A leucine on a β-strand sits at the heart of this site on 5-hydroxyisourate hydrolase from Galdieria, with a run of acidic residues a few positions further along. The binder is a nanobody, and both chains are numbered sequentially, without an antibody numbering scheme.

Target: MTDTSGLSVHVIDSVCGTAAQGIRVSLYYKENTRDEKYSLMVEDETNADGRVDQLAPDGTLAPGTYKIRFHCLEYFSKQSMTCFYPFCDVVFSVGSYFSHFHIPLILSPFGYTTYKGV

Starting nanobody: EVQLVESGGGLVQPGGSLRLSCAASGYIIKFALLGWYRQAPGKGREFVAAIDRYGSTEYADSVKGRFTISRDNSKNTVYLQMNSLRAEDTAVYYCAARPRRVEDMRYWGQGTQVTVSS

Predicted starting complex, target first:
Amino acid sequence: MTDTSGLSVHVIDSVCGTAAQGIRVSLYYKENTRDEKYSLMVEDETNADGRVDQLAPDGTLAPGTYKIRFHCLEYFSKQSMTCFYPFCDVVFSVGSYFSHFHIPLILSPFGYTTYKGV
Amino acid sequence: EVQLVESGGGLVQPGGSLRLSCAASGYIIKFALLGWYRQAPGKGREFVAAIDRYGSTEYADSVKGRFTISRDNSKNTVYLQMNSLRAEDTAVYYCAARPRRVEDMRYWGQGTQVTVSS
């Protein structure tokens, strides 16, 4: 098996209907399938378009289970707003053949939607 | 939980050598900027050396040519080889890591004492 996959994210702030610039995003990898321990791999921040286009560059994700943590309370606090979620975690699986994963997040202080994008 | 644990410190005579190691747990260093900092008694913490995910290195002027930083991603460990040690190198040495380039170092070890004395 090889590290063939990549990962991008896109966050939309549904309060304003705009890209969510400046959200810290953490990527974790589950080292052992027998427990629920995740190790931090990388952190980045969304750009002016609400994106991290190369959170994990193509060819760098090994097969396994991953978790993305979006630090949404931190984001809304900078705007003097509350947020019900301290953070939002999205867990997903990476297979053994090449793919680019895109994970959109539509975010408000009291709800979010995510799905496997293109 | 991210932990960085330094080892290899000790007492050495001027002109001697030491190799410091820093083992990470809960954190996959493959994508990280890793560094060594030091703090002498009564002084602030000062930069010593850094190595990025691609192996590019940077050194403080006071240690250039004497110290070498390296990383072994398979052992999740970063090293500092210290040669031609001088009394002014006496300090607590700290391993540090950050998941991305634009922030200050986010994760720190507890430190290991290096003493250079006759």
């Amino acid at each position: 098996m090889t590290d063939t996959s990549g990962l991008s994210v896109h966050v939309i702030d549904s309060v304003c209907g705009t890209a969510a610039q400046g959200i810290r995003v953490s990527l974790y990898y589950k080292e052992n399938t027998r427990d629920e321990k995740y190790s931090l791999m990388v952190e980045d921040e969304t750009n002016a378009d609400g994106r991290v286009d190369q959170l994990a560059p193509d060819g760098t994700l090994a097969p396994g289970t991953y978790k993305i943590r979006f630090h949404c309370l931190e984001y809304f606090s900078k705007q003097s707003m509350t947020c019900f979620y301290p953070f939002c975690d999205v867990v997903f699986s990476v297979g053994s053949y090449f793919s680019h994963f895109h994970i959109p997040l539509i975010l408000s202080p009291f709800g979010y939607t995510t799905y496997k994008g293109v | 939980e991210v932990q960085l644990v330094e080892s290899g410190g000790g007492l050495v005579q001027p002109g001697g050598s030491l190799r410091l190691s820093c083992a990470a747990s809960g954190y996959i260093i493959k994508f990280a900027l890793l560094g060594w900092y030091r703090q002498a008694p009564g002084k602030g913490r000062e930069f010593v050396a850094a190595i990025d995910r691609y192996g590019s290195t940077e050194y403080a002027d006071s240690v250039k040519g004497r110290f070498t930083i390296s990383r072994d991603n398979s052992k999740n460990t970063v090293y500092l080889q210290m040669n031609s040690l001088r009394a002014e190198d006496t300090a607590v040495y700290y391993c540090a890591a950050r998941p991305r380039r634009v922030e200050d170092m986010r994760y720190w070890g507890q430190g290991t004492q290096v003493t250079v004395s006759s």

Every structure and outcome here is a computer model's judgement of the interface, not a laboratory measurement.

At the start, the binder's CDR1 loop lies against target Leu40: Gly26 and Ile28 form backbone hydrogen bonds with it, and Tyr27 rests on it. CDR3 meets target Val42, Glu43 and Asp44, and its Tyr107 also reaches Leu40. Each trial alters the running best, initially this design.

Problem 1. How does F31H in CDR1 fare?

Solution. It ranks lower, and the model cannot place the binder with confidence. Binder Phe31 lies against target Met41 and Thr60. Histidine is smaller and more polar, so it probably suits the greasy methionine less well.

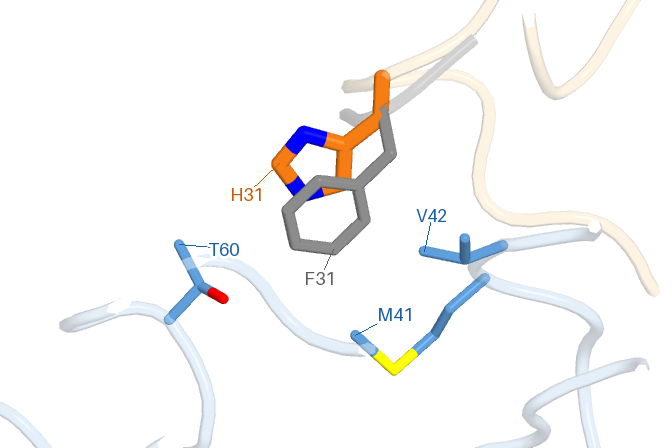
F31H near target Met41, Val42 and Thr60, with the old side chain gray, the new one orange and target residues blue. Here and below, any dashes link polar atoms that lie close in one sampled model; a bond that most other predictions lack is treated as absent in the text.

Problem 2. What follows from K30R in CDR1 with P99S, R100T and V102I in CDR3?

Solution. The set is predicted to improve binding and becomes the running best. Binder Ser99 hydrogen-bonds to the backbone of target Glu43, which proline could not do. Ile102 reaches Glu43 and Asp44, where valine had no steady contact. Thr100 gives up the old arginine's packing on Asp44, while binder Arg101 gains a salt bridge there. Position 30 still only grazes target Thr60. No single substitution can take the credit.

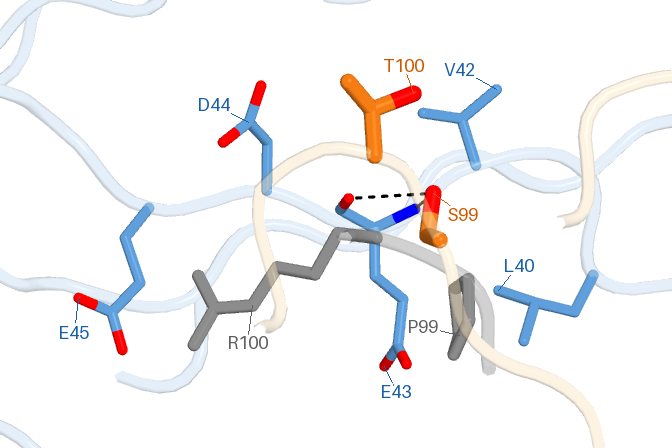
P99S and R100T beside target Val42, Glu43 and Asp44.

Problem 3. What do Y27T and R30K do in CDR1?

Solution. They are predicted to weaken binding greatly, leaving no reliable pose. Lys30 merely restores a peripheral starting residue, so the likelier cause is losing the binder's Tyr27 ring from target Leu40.

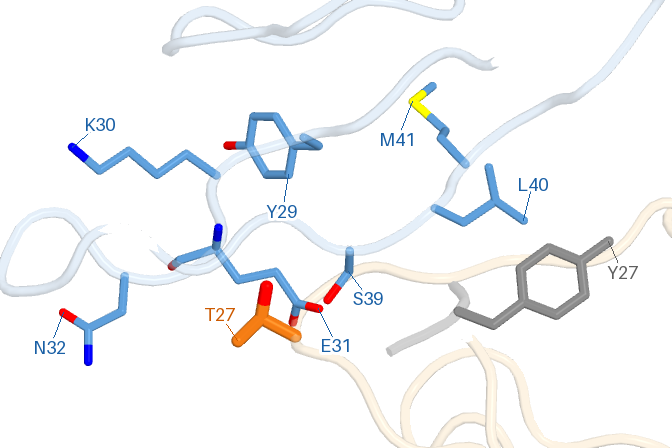
Y27T, overlaid on the earlier pose, near target Tyr29, Ser39 and Leu40.

Problem 4. How does I102L in CDR3 compare?

Solution. It outperforms the running best in silico by a wide margin and replaces it. Both isomers pack on target Glu43 and Asp44, but binder Arg101 now also lies against target Val42 and Leu55 and hydrogen-bonds to the Leu55 backbone. Binder Phe31 loses touch with Val42. Leucine branches further from the backbone, which may let the loop settle more closely.

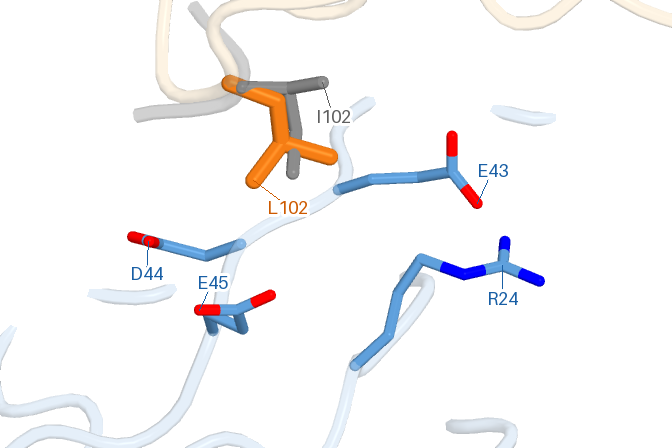
I102L beside target Glu43, Asp44 and Glu45.

Problem 5. What comes of I28L in CDR1 with Y54E in CDR2?

Solution. The pair ranks higher and is carried forward. Binder Leu28 keeps the backbone bond to target Leu40 and the packing on Tyr29 and Ser39, and extends to Glu31. Glu54 has no steady contact, where tyrosine only brushed target Asp58. The added packing may help, but the two effects are not separated.

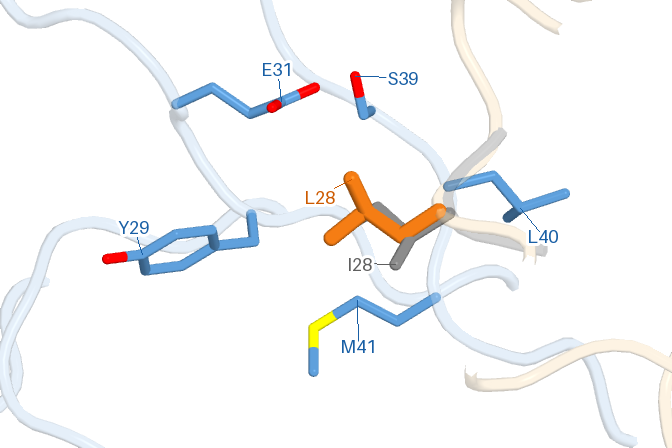
I28L among target Tyr29, Glu31, Ser39 and Leu40.

Problem 6. How do G26S in CDR1 and Y107R in CDR3 fare?

Solution. Predicted binding is severely impaired, and the pose becomes uncertain. Binder Gly26 may need glycine's flexibility to bond with the backbone of target Leu40. Tyr107 packs on Leu40 and Glu43 and hydrogen-bonds to the latter, a double role that arginine may not fill. Either substitution could be responsible.

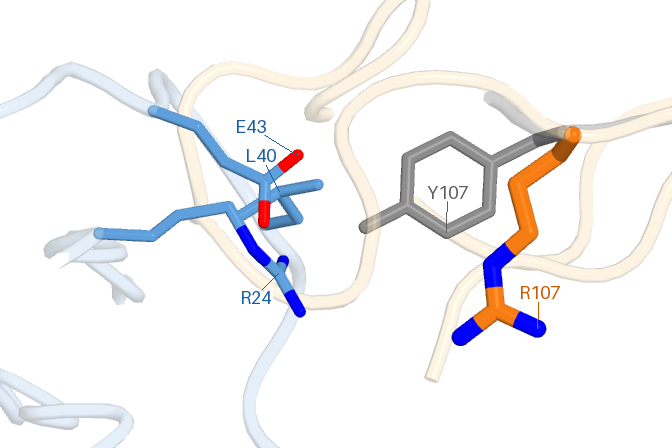
Y107R, overlaid on the earlier pose, near target Arg24, Leu40 and Glu43.

Problem 7. What is the effect of R106E in CDR3?

Solution. It ranks far lower. Binder Arg106 packs on target Arg24 despite their like charges and forms a salt bridge with Glu43. Glutamate replaces that bridge with likely repulsion, suggesting that Glu43 is the charge that matters here. Binder Arg53 also loses its bridge to target Asp58, and Arg101 some of its hold, despite a little new packing elsewhere.

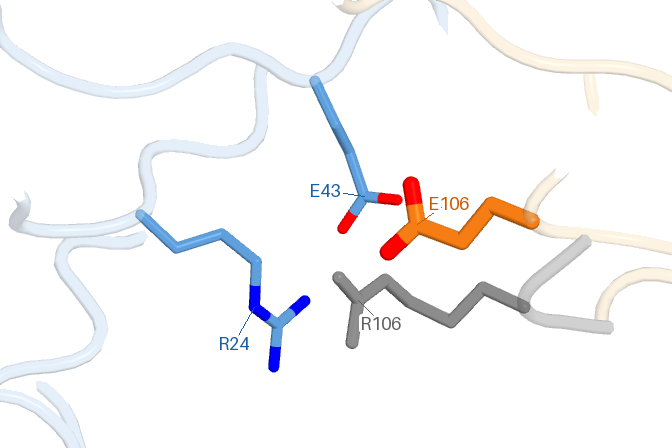
R106E with target Arg24 and Glu43.

Problem 8. What happens with L28S, E54K, S99F and L102T, spread across the CDRs?

Solution. The variant underperforms badly in silico, with no dependable placement. Small polar residues replace both binder leucines, which pack around target Tyr29 and Glu43 respectively, and a bulky ring replaces Ser99. Position 54 had no steady contact to lose. The blame cannot be divided.

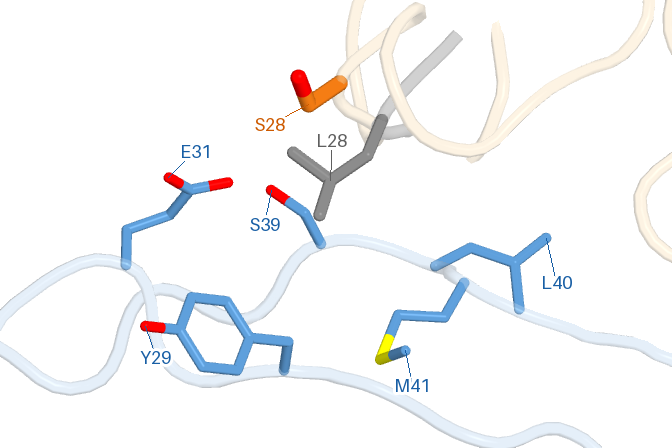
L28S near target Tyr29, Glu31 and Ser39.

Problem 9. Where does L102V in CDR3 rank?

Solution. It ranks lower. In the running best, binder Leu102 lies along target Glu43, Asp44 and Glu45, whereas valine keeps no steady contact. Even acidic side chains offer carbon stems to pack against, and valine seems too short to reach them.

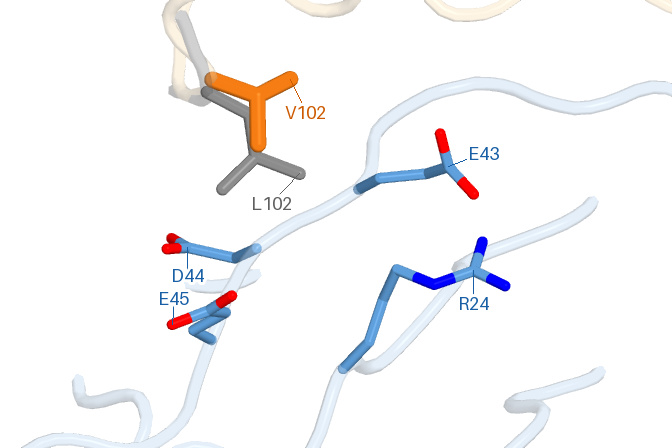
L102V beside target Glu43, Asp44 and Glu45.

Problem 10. What results from Y27M in CDR1 with S99T in CDR3?

Solution. Together they are predicted to weaken binding sharply. Binder Met27 only skims target Ser39 and Leu40. Thr99 keeps the bond to the Glu43 backbone, but its packing shifts to Leu40 and Val42. Binder Phe31, Arg53 and Arg101 lose contacts too, suggesting a wider disturbance.

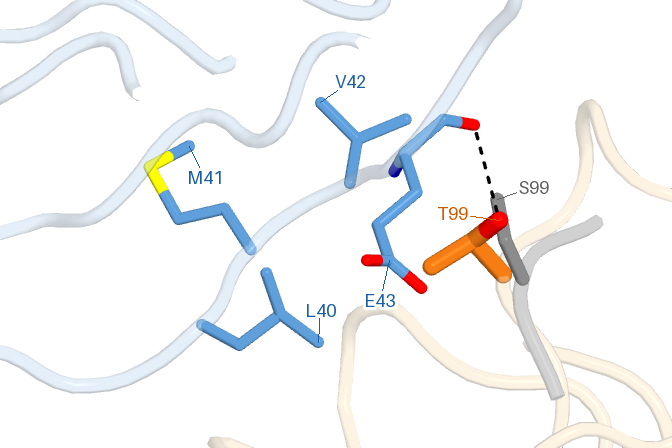
S99T near target Leu40, Val42 and Glu43.

Problem 11. How does Y27E in CDR1 perform?

Solution. It underperforms heavily in silico, and the model finds no convincing pose. A charged carboxylate is presumably a poor substitute for the binder's aromatic ring against hydrophobic target Leu40. Here the loss belongs to position 27 alone.

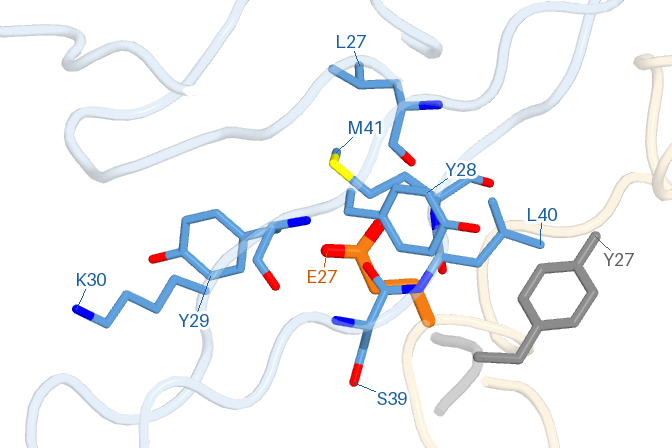
Y27E, overlaid on the earlier pose, near target Tyr29, Ser39 and Leu40.

Problem 12. What do L28S and I29L in CDR1 do alongside L102T and R106E in CDR3?

Solution. They rank far lower, with the binder's position unresolved. R106E was already costly alone, and both packing leucines go as well. Binder Ile29 has no steady target contact, and its replacement cannot be judged in this company.

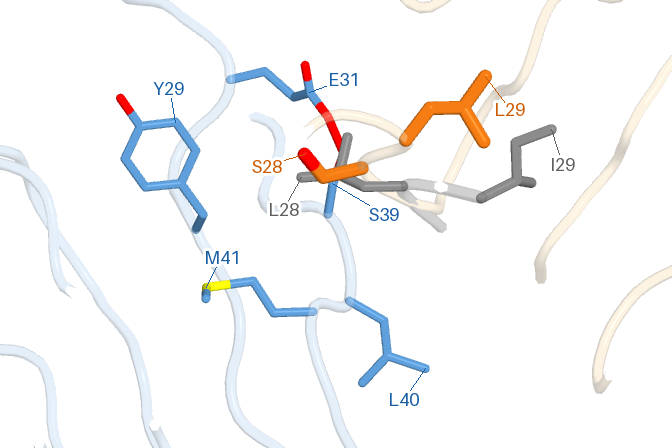
L28S and I29L near target Tyr29, Glu31 and Ser39.

Problem 13. What does S99T in CDR3 do by itself?

Solution. It is predicted to impair binding substantially. Binder Thr99 retains serine's hydrogen bond and packing with target Glu43 and even adds Val42, so the contacts do not explain the loss. The extra methyl group may strain the loop.

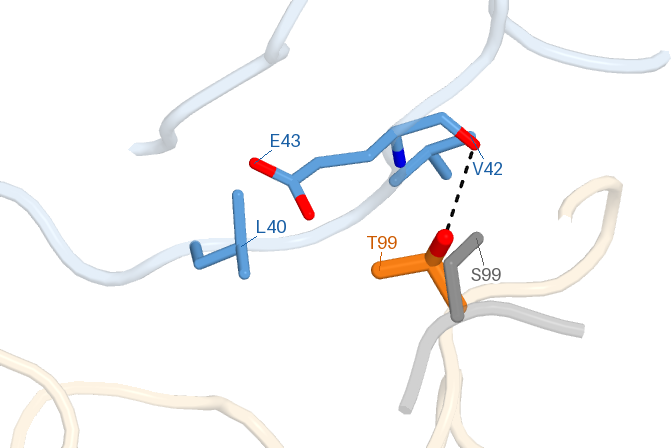
S99T beside target Leu40, Val42 and Glu43.

Problem 14. How do L28I in CDR1 and S99P, L102I and R106K in CDR3 compare?

Solution. The combination ranks much lower. Binder Ile28 no longer reaches target Glu31, Pro99 loses the hydrogen bond to Glu43, and Ile102 touches only Glu43. Lys106 preserves the salt bridge but not the packing on target Arg24. With earlier substitutions undone at the same time, lysine's share is unknown.

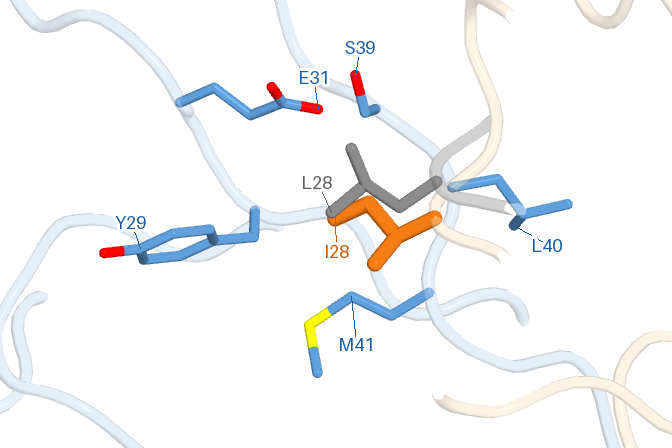
L28I among target Tyr29, Glu31 and Ser39.

Problem 15. What follows from Y27R in CDR1 with L102G in CDR3?

Solution. Predicted binding weakens drastically, and no pose is trustworthy. The binder trades its ring on target Leu40 for a charge and loses the side chain lying along Glu43 to Glu45. Either change might suffice.

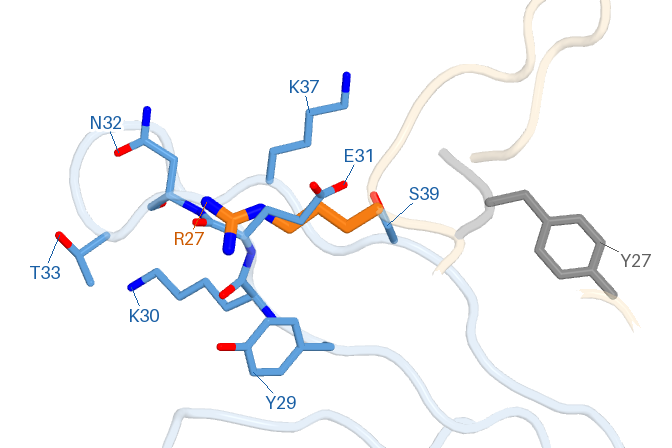
Y27R, overlaid on the earlier pose, near target Tyr29, Lys37 and Ser39.

Problem 16. How do S99P and L102I fare in CDR3?

Solution. They underperform markedly in silico. Binder Pro99 cannot donate the hydrogen bond to target Glu43, and Ile102 misses Glu45. Binder Arg101 loses its hold on target Val42 and the Leu55 backbone, reversing gains from trial 4 and supporting the idea that Leu102 helps position its neighbour.

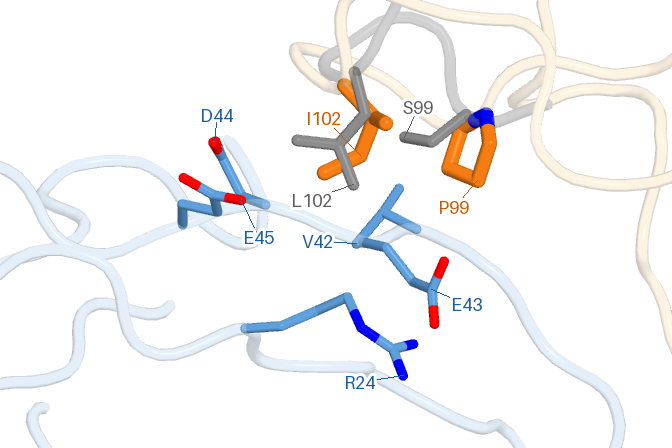
L102I and S99P along target Val42 to Glu45.

Problem 17. What comes of G26Q and F31I in CDR1 with S99N and R106Y in CDR3?

Solution. The set ranks far lower and yields no settled pose. It alters the binder's glycine beside target Leu40, its ring on Met41 and Pro57, and its serine and arginine at Glu43. Any of these could contribute.

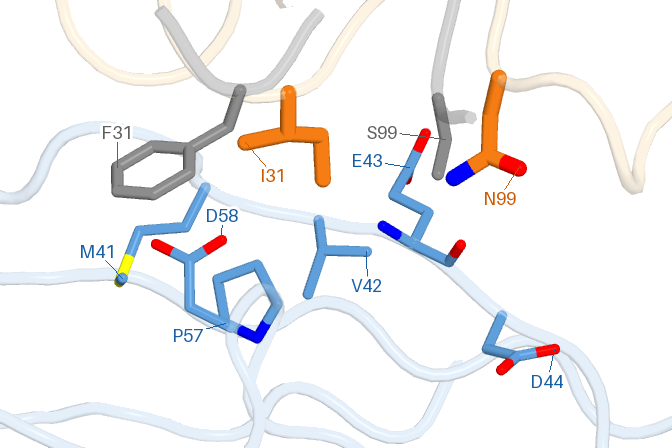
F31I and S99N, overlaid on the earlier pose, near target Met41, Glu43 and Pro57.

Problem 18. What is the effect of S99K in CDR3?

Solution. It is predicted to impair binding strongly, leaving the placement in doubt. A positive charge might seem suited to target Glu43, but binder Ser99 bonds to that residue's backbone, and the spot is probably too tight for lysine.

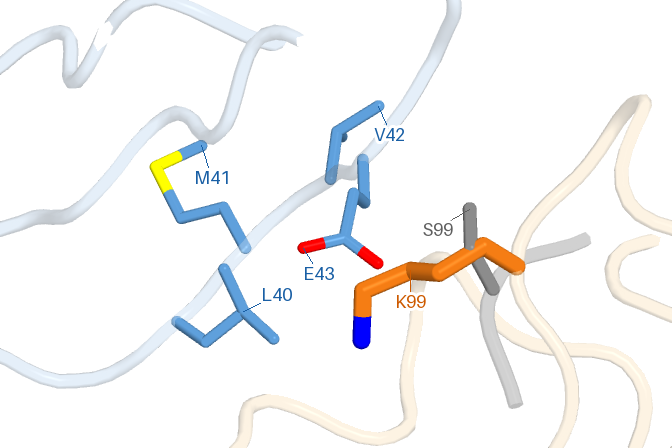
S99K near target Leu40, Val42 and Glu43.

Problem 19. How does Y27S in CDR1 perform with S99A, L102N and Y107F in CDR3?

Solution. The variant falls far below the running best in silico, without a credible pose. The binder loses a ring on target Leu40, the hydroxyls of Ser99 and Tyr107 beside Glu43, and the hydrophobic side chain at 102. Their separate costs are unknown.

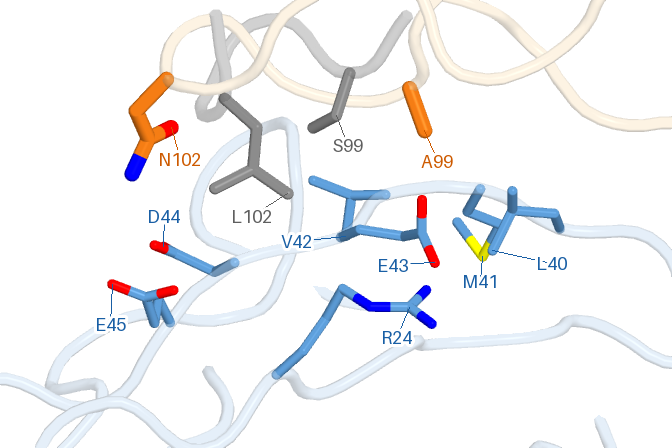
L102N and S99A, overlaid on the earlier pose, near target Glu43, Asp44 and Glu45.

The overall best is the design from trial 5, carrying I28L, K30R, Y54E, P99S, R100T and V102L. It ranks far higher than the start, and its interface is predicted with confidence.

Final nanobody: EVQLVESGGGLVQPGGSLRLSCAASGYLIRFALLGWYRQAPGKGREFVAAIDREGSTEYADSVKGRFTISRDNSKNTVYLQMNSLRAEDTAVYYCAARSTRLEDMRYWGQGTQVTVSS

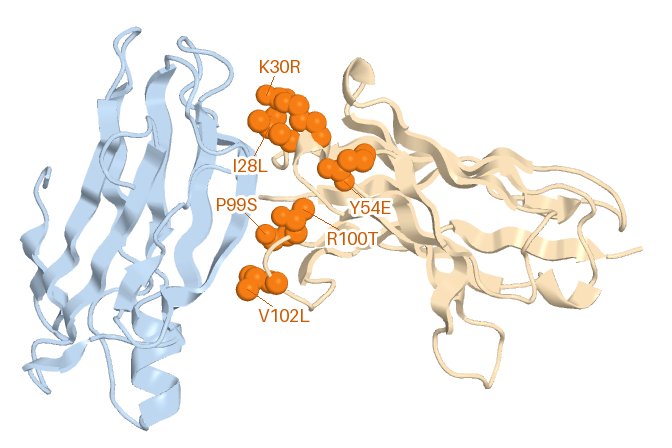
The final complex, with the target pale blue, the binder pale orange and side chains that differ from the start as orange spheres.

Around target Leu40, the predictions favor backbone pairing through binder Gly26 and Leu28, with Tyr27 and Tyr107 covering the leucine's side chain. Leu28 also packs on target Tyr29, Glu31 and Ser39, and Phe31 on Met41 and Pro57. The evidence for Gly26, Leu28 and Tyr107 comes only from combined substitutions.

Along target Glu43 to Glu45, they favor a small serine at binder position 99, leucine at 102 and a positive charge at 106. Binder Arg101 bridges to target Asp44 and bonds to the backbone from Gln54 to Ala56, while Arg53 pairs with Asp58, though neither arginine was varied.

The predictions argue against acidic residues at binder positions 27 and 106, histidine at 31, threonine or lysine at 99, and the β-branched valine or isoleucine at 102.